Client: The target is a bacterial DUF5615 domain-containing protein: MNFLIDAQLPPALAHLIISLGHHAVHVEDATLLLATDKAIWDYAVQHQHMIITKDEDFKNMLLLATTSRTPVVWVRIGNCSNAALTRWLLPLFPQVLEYLRQGEYLIELY

The starting minibinder is: MIVEIETDDLAELRRLVAAGREEGARRGAENVIFIVRTRNPALRPVAEDLRRKYGDSFFLILLPQ

Folding the sequences together gives this model.
């Protein structure tokens, strides 16, 4: 699976996903760091990337999509360090991947 | 110790969390981590309450109905 990691999440998350045998790119490495949410959405749809984000905007774009869409993993943890966020996601991520493989389009992690 | 719960029912969620904490105490577990999977969005406010009470030991995966 291919993932696009939004700016409010650490690049280390992309490295974790790659270590699990998937493809991932952070918006910084895709030269999207200053892009609008719409531009990031369009890039993800065009390149068949699933989006991992803390921003509600992508959930809203997914719900409004009529022709082309991509899955959204919406991370709703509050403020924490990048290291804490990565440790928080590690036990959850195998289950998230399985839901995405099964065709789930919206996964909210709280 | 990880406790996995799959439920859409609030009362069942509360019972299973209580049971898991009781079992963790019996085992002398240093950490009891709850991972809850649900399709019921009504559990979202309850998850906020449980996370406030239990902190980094409570996680919720919410899927659409």
């Amino acid at each position: 699976m291919n993932f696009l990691i939004d700016a409010q999440l650490p690049p280390a998350l992309a490295h974790l996903i790659i270590s699990l045998g998937h493809h991932a790119v952070h918006v910084e490495d895709a030269t999207l760091l200053l892009a609008t949410d719409k531009a990031i959405w369009d890039y993800a749809v065009q390149h068949q990337h699933m989006i991992i984000t803390k921003d509600e905007d992508f959930k809203n774009m997914l719900l409004l999509a009529t022709t082309s869409r991509t899955p959204v993993v919406w991370v709703r943890i509050g403020n924490c360090s990048n290291a804490a966020l990565t440790r928080w996601l590690l036990p959850l991520f195998p289950q998230v991947l399985e839901y995405l493989r099964q065709g789930e389009y919206l996964i909210e992690l709280y | 110790m990880i406790v996995e719960i799959e439920t859409d029912d609030l009362a069942e969620l509360r019972r299973l969390v209580a049971a898991g904490r009781e079992e963790g105490a019996r085992r002398g577990a240093e950490n009891v981590i709850f991972i809850v999977r649900t399709r019921n969005p009504a559990l979202r406010p309850v998850a906020e309450d449980l996370r406030r009470k239990y902190g980094d030991s409570f996680f919720l995966i919410l899927l659409p109905q």

Consultant: All structures and binding outcomes here are computed rather than measured.

Client: What happens when the binder's leucine 62 goes to isoleucine?

Consultant: The modelled interface improves greatly, and this becomes the current lead. In the binder's third strand, either residue packs against target Glu108 and shares a backbone hydrogen bond with it. Isoleucine branches close to the backbone and favors strands, so it may steady that pairing. Binder Glu4 also gains a hydrogen bond to target Gln95.

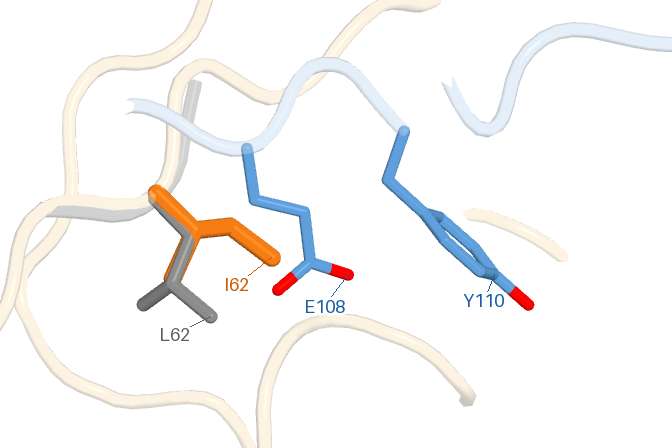
Leucine 62 to isoleucine beside target Glu108 and Tyr110, with the old side chain gray, the new one orange and target residues blue. Here and below, any dashes link polar atoms that lie close in one sampled model; the text goes by what most predictions agree on, which may be fewer bonds.

Client: And arginine 51 to histidine, in the second helix?

Consultant: Predicted binding is sharply reduced, so the lead stands. Arg51 hydrogen bonds to the backbone of target Tyr110, whereas histidine makes no lasting contact, probably because it is too short. A new contact between binder Asp56 and target Trp88 does not compensate.

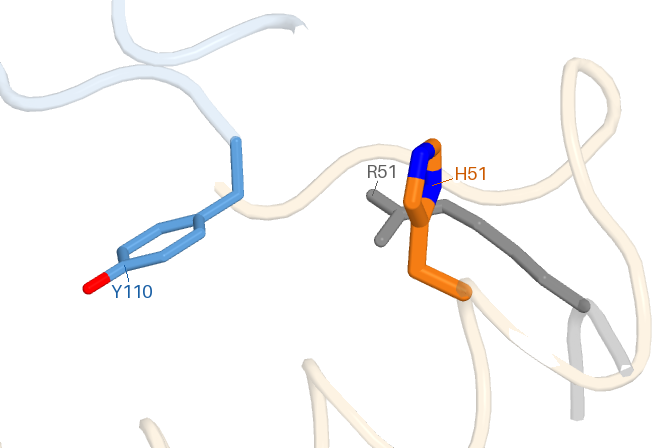
Arginine 51 to histidine, shown with target Tyr110.

Client: What about arginine 37 to tryptophan together with leucine 60 to glutamine?

Consultant: The modelled interface deteriorates badly, and neither swap is kept. In the lead, second-strand Arg37 rests on target Tyr99, while third-strand Leu60 packs against target Tyr110 and pairs with its backbone. The variant cannot be placed reliably on the target, and this step cannot divide the blame.

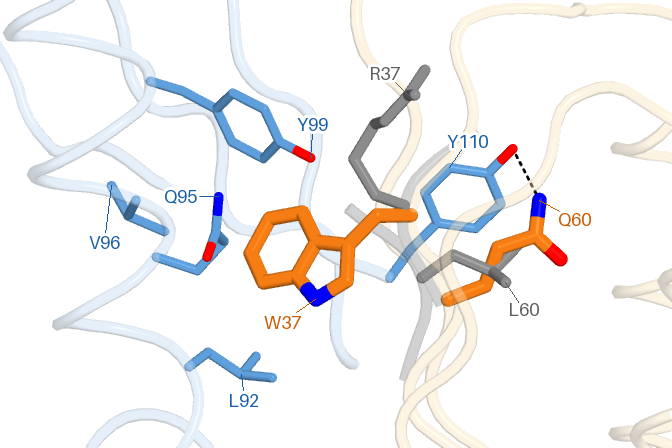
Arginine 37 to tryptophan and leucine 60 to glutamine, with target Leu92, Gln95, Val96, Tyr99 and Tyr110.

Client: Suppose leucine 60 goes to glutamine alone.

Consultant: That is predicted to destabilize the complex severely, so leucine stays. Gln60 leaves target Tyr110, contacting Trp88 and Leu92 and hydrogen bonding to the Trp88 backbone instead. Binder Glu48 and Arg51 lose Tyr110 too. The nonpolar leucine appears to help hold the strand in its paired position.

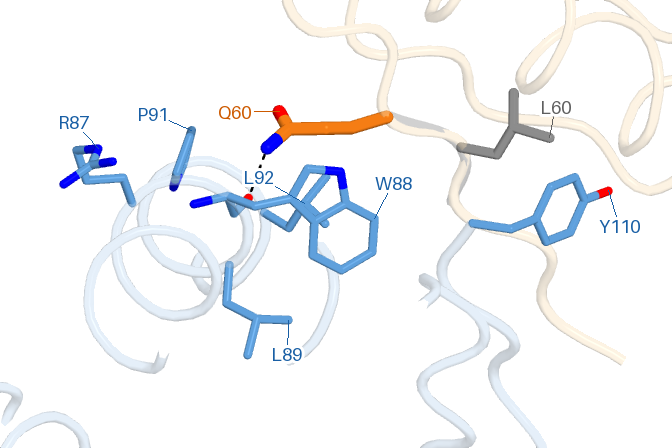
Leucine 60 to glutamine, with the old binder overlaid on the new pose, near target Trp88, Leu92 and Tyr110.

Client: How does leucine 10 to glutamate fare?

Consultant: Predicted binding is improved, and Glu10 joins the current lead. Neither residue at this first-helix position has a consistent contact with the target, so the contacts do not explain the gain.

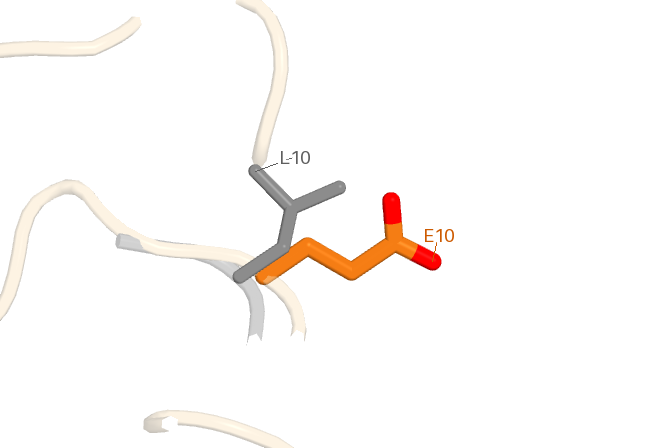
Leucine 10 to glutamate, with no target residue near enough to draw.

Client: What do arginine 44 to asparagine and leucine 63 to tryptophan do together?

Consultant: They are predicted to destabilize the complex greatly, and both are dropped. In the second helix, Arg44 forms a salt bridge with target Glu108 and packs against Tyr110; the short, neutral asparagine hardly reaches either. In the third strand, Leu63 lies against target Tyr99, Glu104 and Ile107, whereas tryptophan moves to Leu106 and Glu108, hydrogen bonding to the latter. The binder shifts, and its Arg39 loses a salt bridge to target Glu104. Lost charge, added bulk or both could be responsible.

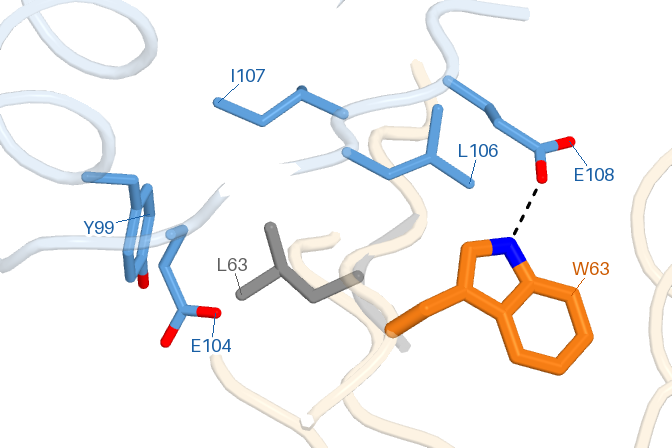
Leucine 63 to tryptophan, with target Tyr99, Glu104, Leu106, Ile107 and Glu108.

Client: And leucine 60 to isoleucine with isoleucine 62 to lysine?

Consultant: The modelled interface deteriorates markedly, leaving the lead as it is. The binder docks differently, without the backbone bonds from these positions to target Tyr110 and Glu108. Ile60 now meets target Leu92, Gln95, Tyr99 and Leu109, while Lys62 touches Tyr99 and forms a salt bridge with Glu104. Binder residues 61 and 63 have those partners in the starting design, suggesting that the strand has slipped out of register.

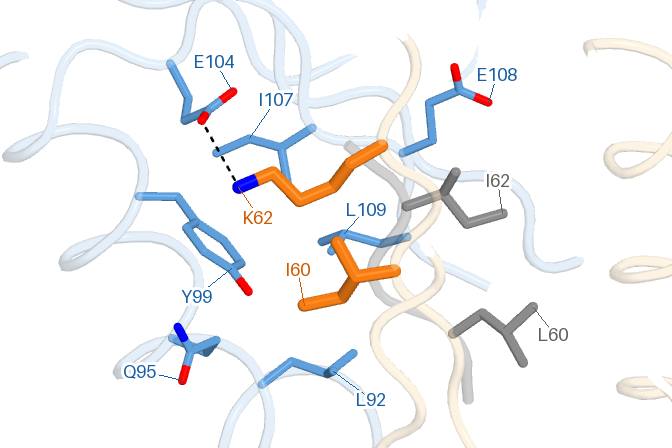
Leucine 60 to isoleucine and isoleucine 62 to lysine, with target residues including Leu92, Tyr99, Glu104 and Glu108.

Client: What comes of alanine 11 to serine plus proline 45 to arginine?

Consultant: Predicted binding is greatly improved, and both enter the current lead. These positions, in the first and second helices, make no steady target contact before or after. Elsewhere, binder Ile2 gains target Gln95 and binder Asn31 gains Pro91. Binder Ile35 moves from Pro91 and Leu92 to Tyr99, which Arg37 largely leaves. Removing a proline may help the helix, but the effect seems indirect and neither swap can be credited alone.

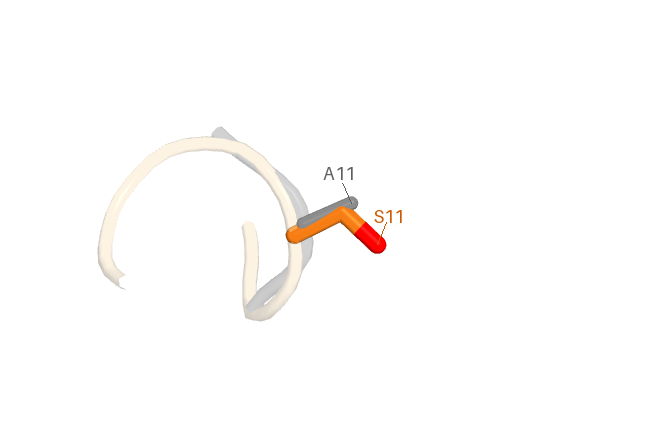
Alanine 11 to serine, with the old binder overlaid on the new pose and no target residue close enough to show.

Client: How about isoleucine 35 to tyrosine and alanine 47 to methionine?

Consultant: The modelled interface deteriorates substantially, so neither carries forward. In the second strand, Tyr35 keeps isoleucine's contact with target Tyr99 and adds Gln95. In the second helix, Met47 touches target Tyr110 as alanine does. However, binder Asn31 and Phe59 lose target Pro91, and binder Ile61 loses Leu92. One or both larger side chains may push the binder off that helix.

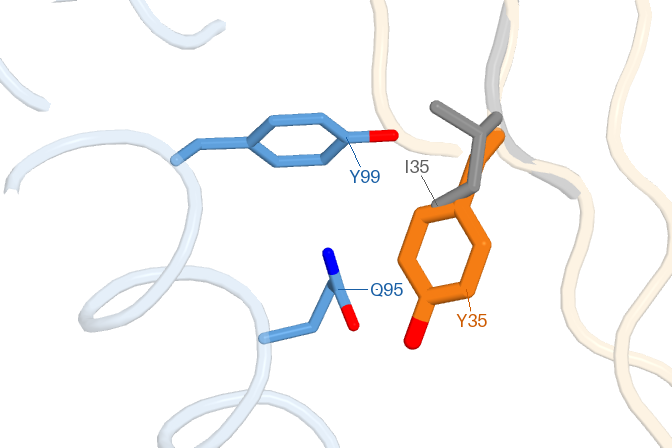
Isoleucine 35 to tyrosine, with target Gln95 and Tyr99.

Client: What does leucine 63 to phenylalanine do?

Consultant: It is predicted to destabilize the complex considerably, and the lead keeps leucine. Leu63 fits against target Tyr99 and Ile107. Phenylalanine retains Tyr99 but trades Ile107 for Glu104 and Leu106, while binder Asn31 loses target Pro91 and binder Arg51 moves from Ile77 to Tyr110. The rigid ring seems to fit poorly here, which may also apply to tryptophan.

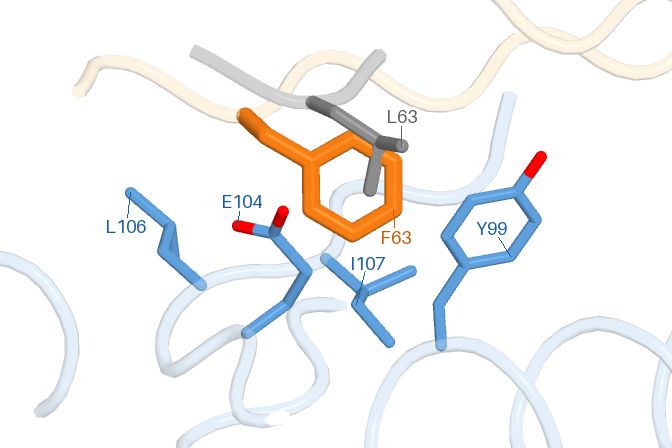
Leucine 63 to phenylalanine, with target Tyr99, Glu104, Leu106 and Ile107.

Client: And arginine 37 to leucine?

Consultant: Predicted binding is reduced, and the swap is set aside. Arg37 only grazes target Tyr99, whereas leucine packs against both Tyr99 and Gln95. Binder Ile35 returns from Tyr99 to Pro91 and Leu92, Arg39 regains its salt bridge to target Glu104, and binder Ile2 and Asn31 lose their contacts. Leucine may be undoing a favorable arrangement despite its own better packing.

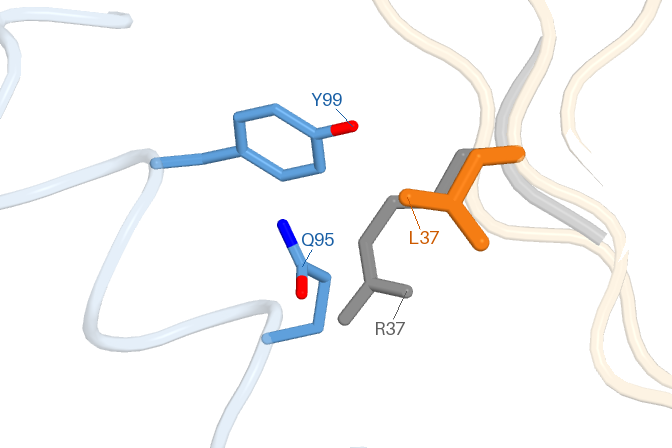
Arginine 37 to leucine, with the old binder overlaid on the new pose, beside target Gln95 and Tyr99.

Client: What follows from alanine 47 to leucine with isoleucine 61 to arginine?

Consultant: The modelled interface deteriorates steeply, and the lead holds. Leu47 still touches target Tyr110. Third-strand Ile61, though, sits against target Leu92 and Leu109, and arginine abandons them for a salt bridge with Glu104. Binder Phe59 also loses target Trp88 and Pro91. Putting a charge on a hydrophobic patch is a plausible cause, though position 47 may contribute.

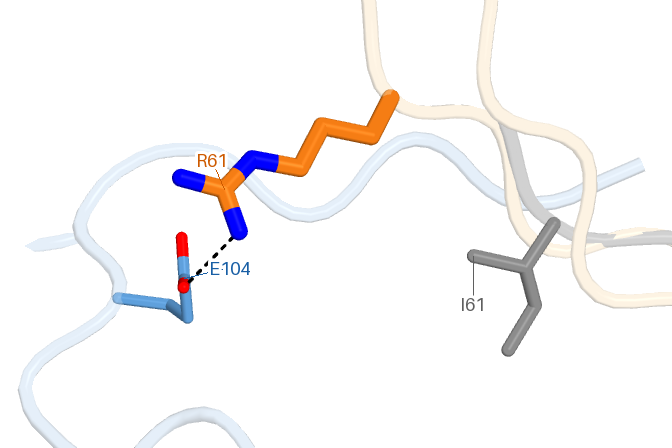
Isoleucine 61 to arginine, with the old binder overlaid on the new pose, and target Glu104.

Client: What about isoleucine 62 to lysine by itself?

Consultant: Predicted binding is drastically reduced, so isoleucine remains. Ile62 pairs with the backbone of target Glu108 and packs against Glu108 and Tyr110; with lysine, no dependable binding arrangement emerges. Although a positive charge near glutamate looks attractive, this position appears to need a compact, nonpolar side chain.

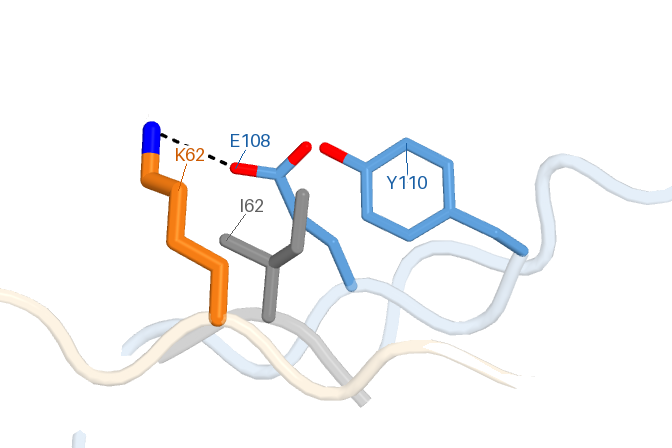
Isoleucine 62 to lysine, with target Glu108 and Tyr110.

Client: And phenylalanine 59 to alanine?

Consultant: Predicted binding is essentially unchanged, and the lead retains Phe59. This third-strand ring covers target Trp88, Pro91 and Leu92, while alanine reaches only Leu92. The ring's extra contacts apparently add little.

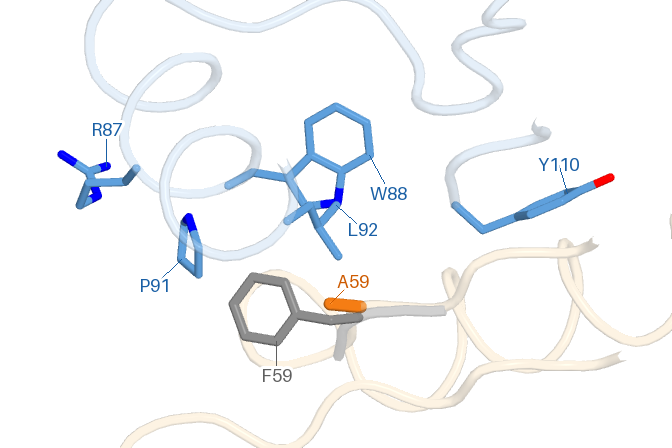
Phenylalanine 59 to alanine, with target residues including Trp88, Pro91 and Leu92.

Client: What happens with isoleucine 61 to tyrosine and leucine 63 to phenylalanine?

Consultant: The pair is predicted to destabilize the complex severely and is discarded. In the lead, Ile61 meets target Leu92 and Leu109, and Leu63 meets Tyr99 and Ile107. With both rings, the binder's placement is too uncertain to assign contacts. Phe63 is already costly alone, so this says little about Tyr61.

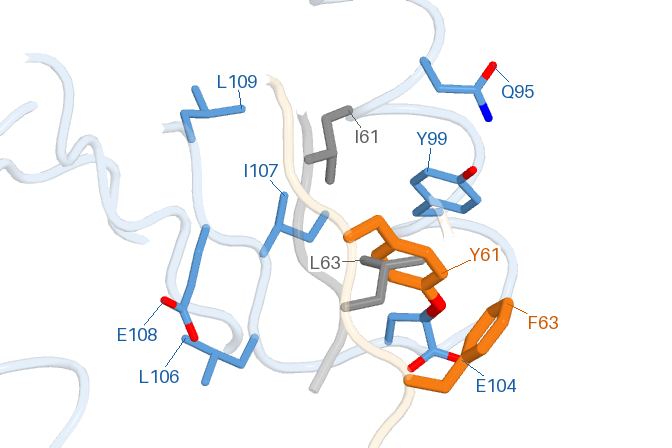
Isoleucine 61 to tyrosine and leucine 63 to phenylalanine, with target residues including Tyr99, Ile107 and Leu109.

Client: How does arginine 51 to lysine compare?

Consultant: Predicted binding is about the same, and Arg51 stays. In the current lead, arginine lies against target Ile77; lysine lies against Tyr110 instead. Taken with the histidine result, this suggests that a long, flexible, positive side chain matters more than one particular contact.

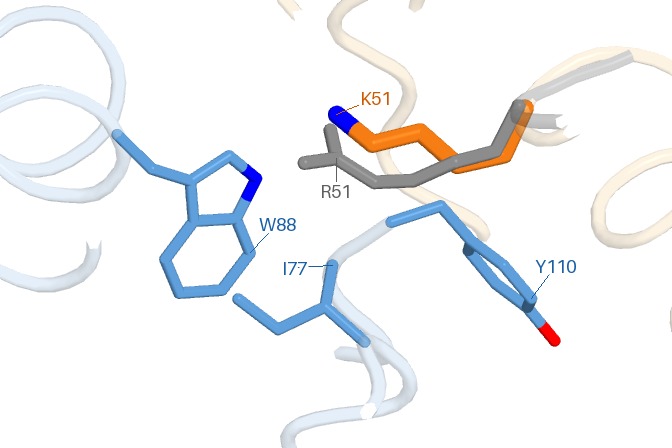
Arginine 51 to lysine, with target Ile77, Trp88 and Tyr110.

Client: And alanine 47 to phenylalanine with glutamate 48 to aspartate?

Consultant: The modelled interface deteriorates heavily, so both are left out. Phe47 keeps alanine's contact with target Tyr110. Its helix neighbor Glu48 forms a salt bridge with target Arg76 and packs against Tyr110, but the shorter aspartate scarcely reaches them. Binder Arg44 also loses its packing against target Trp74 and Glu108. Either lost reach or crowding by the ring could unsettle this helix.

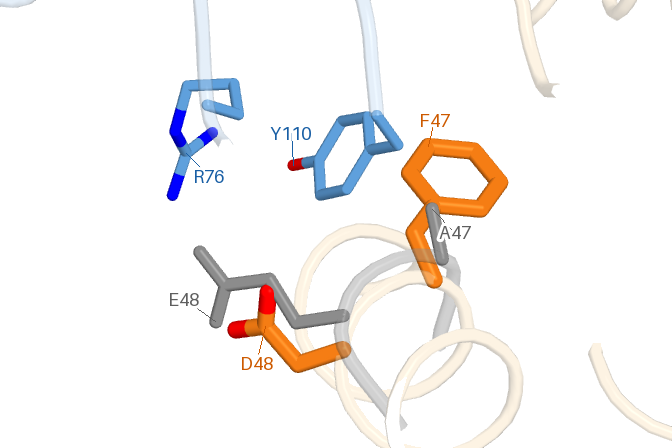
Glutamate 48 to aspartate and alanine 47 to phenylalanine, with target Arg76 and Tyr110.

Client: What about leucine 63 to proline?

Consultant: Predicted binding is much reduced, and the lead is kept. Proline gives up leucine's packing against target Tyr99 and Ile107 and makes no stable contact of its own. It also lacks a backbone amide hydrogen and can distort strands. New contacts from binder Ile35 to target Gln95 and binder Ile61 to Tyr99 do not offset the loss.

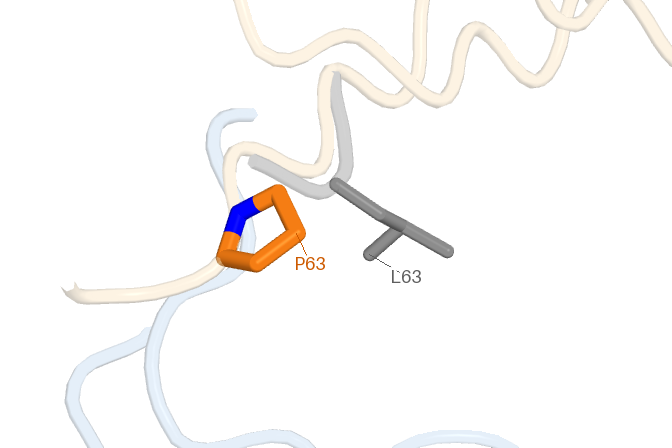
Leucine 63 to proline, with the old binder overlaid on the new pose and no target residue within drawing range.

Client: Which design comes out best overall?

Consultant: The one carrying leucine 62 to isoleucine, leucine 10 to glutamate, alanine 11 to serine and proline 45 to arginine. Its predicted binding is greatly improved over the start, and its interface is modelled with confidence.

Its sequence is: MIVEIETDDESELRRLVAAGREEGARRGAENVIFIVRTRNPALRRVAEDLRRKYGDSFFLIILPQ

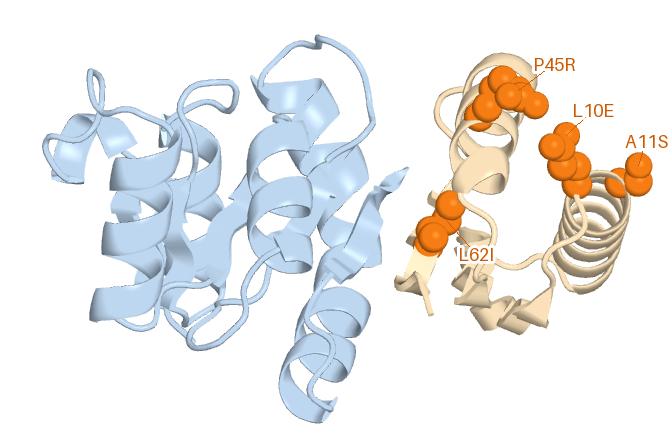
The whole final complex, with the target pale blue, the binder pale orange and side chains that differ from the start as orange spheres.

Client: So what does this target want from a binder?

Consultant: The predictions favor a strand that pairs with the target's terminal strand, with binder Leu60 bonded to the backbone of Tyr110 and Ile62 to that of Glu108. Alternating with these, binder Ile61 covers target Leu92 and Leu109, and Leu63 covers Tyr99 and Ile107. Medium-sized aliphatic side chains suit this stretch, although the ring at nearby position 59 seems dispensable.

On the binder's second helix, they favor long charged side chains: Arg44 for target Glu108, Glu48 for target Arg76, and arginine or lysine at 51, with a small Ala47 against Tyr110. The evidence for 44, 47, 48 and 61 is less certain, since those only change in paired swaps. Helix positions away from the interface can also help.

The predictions argue against glutamine at 60, lysine at 62, an aromatic ring or proline at 63, histidine at 51 and leucine at 37. In these models, a new salt bridge or extra packing does not make up for disturbing the paired strand.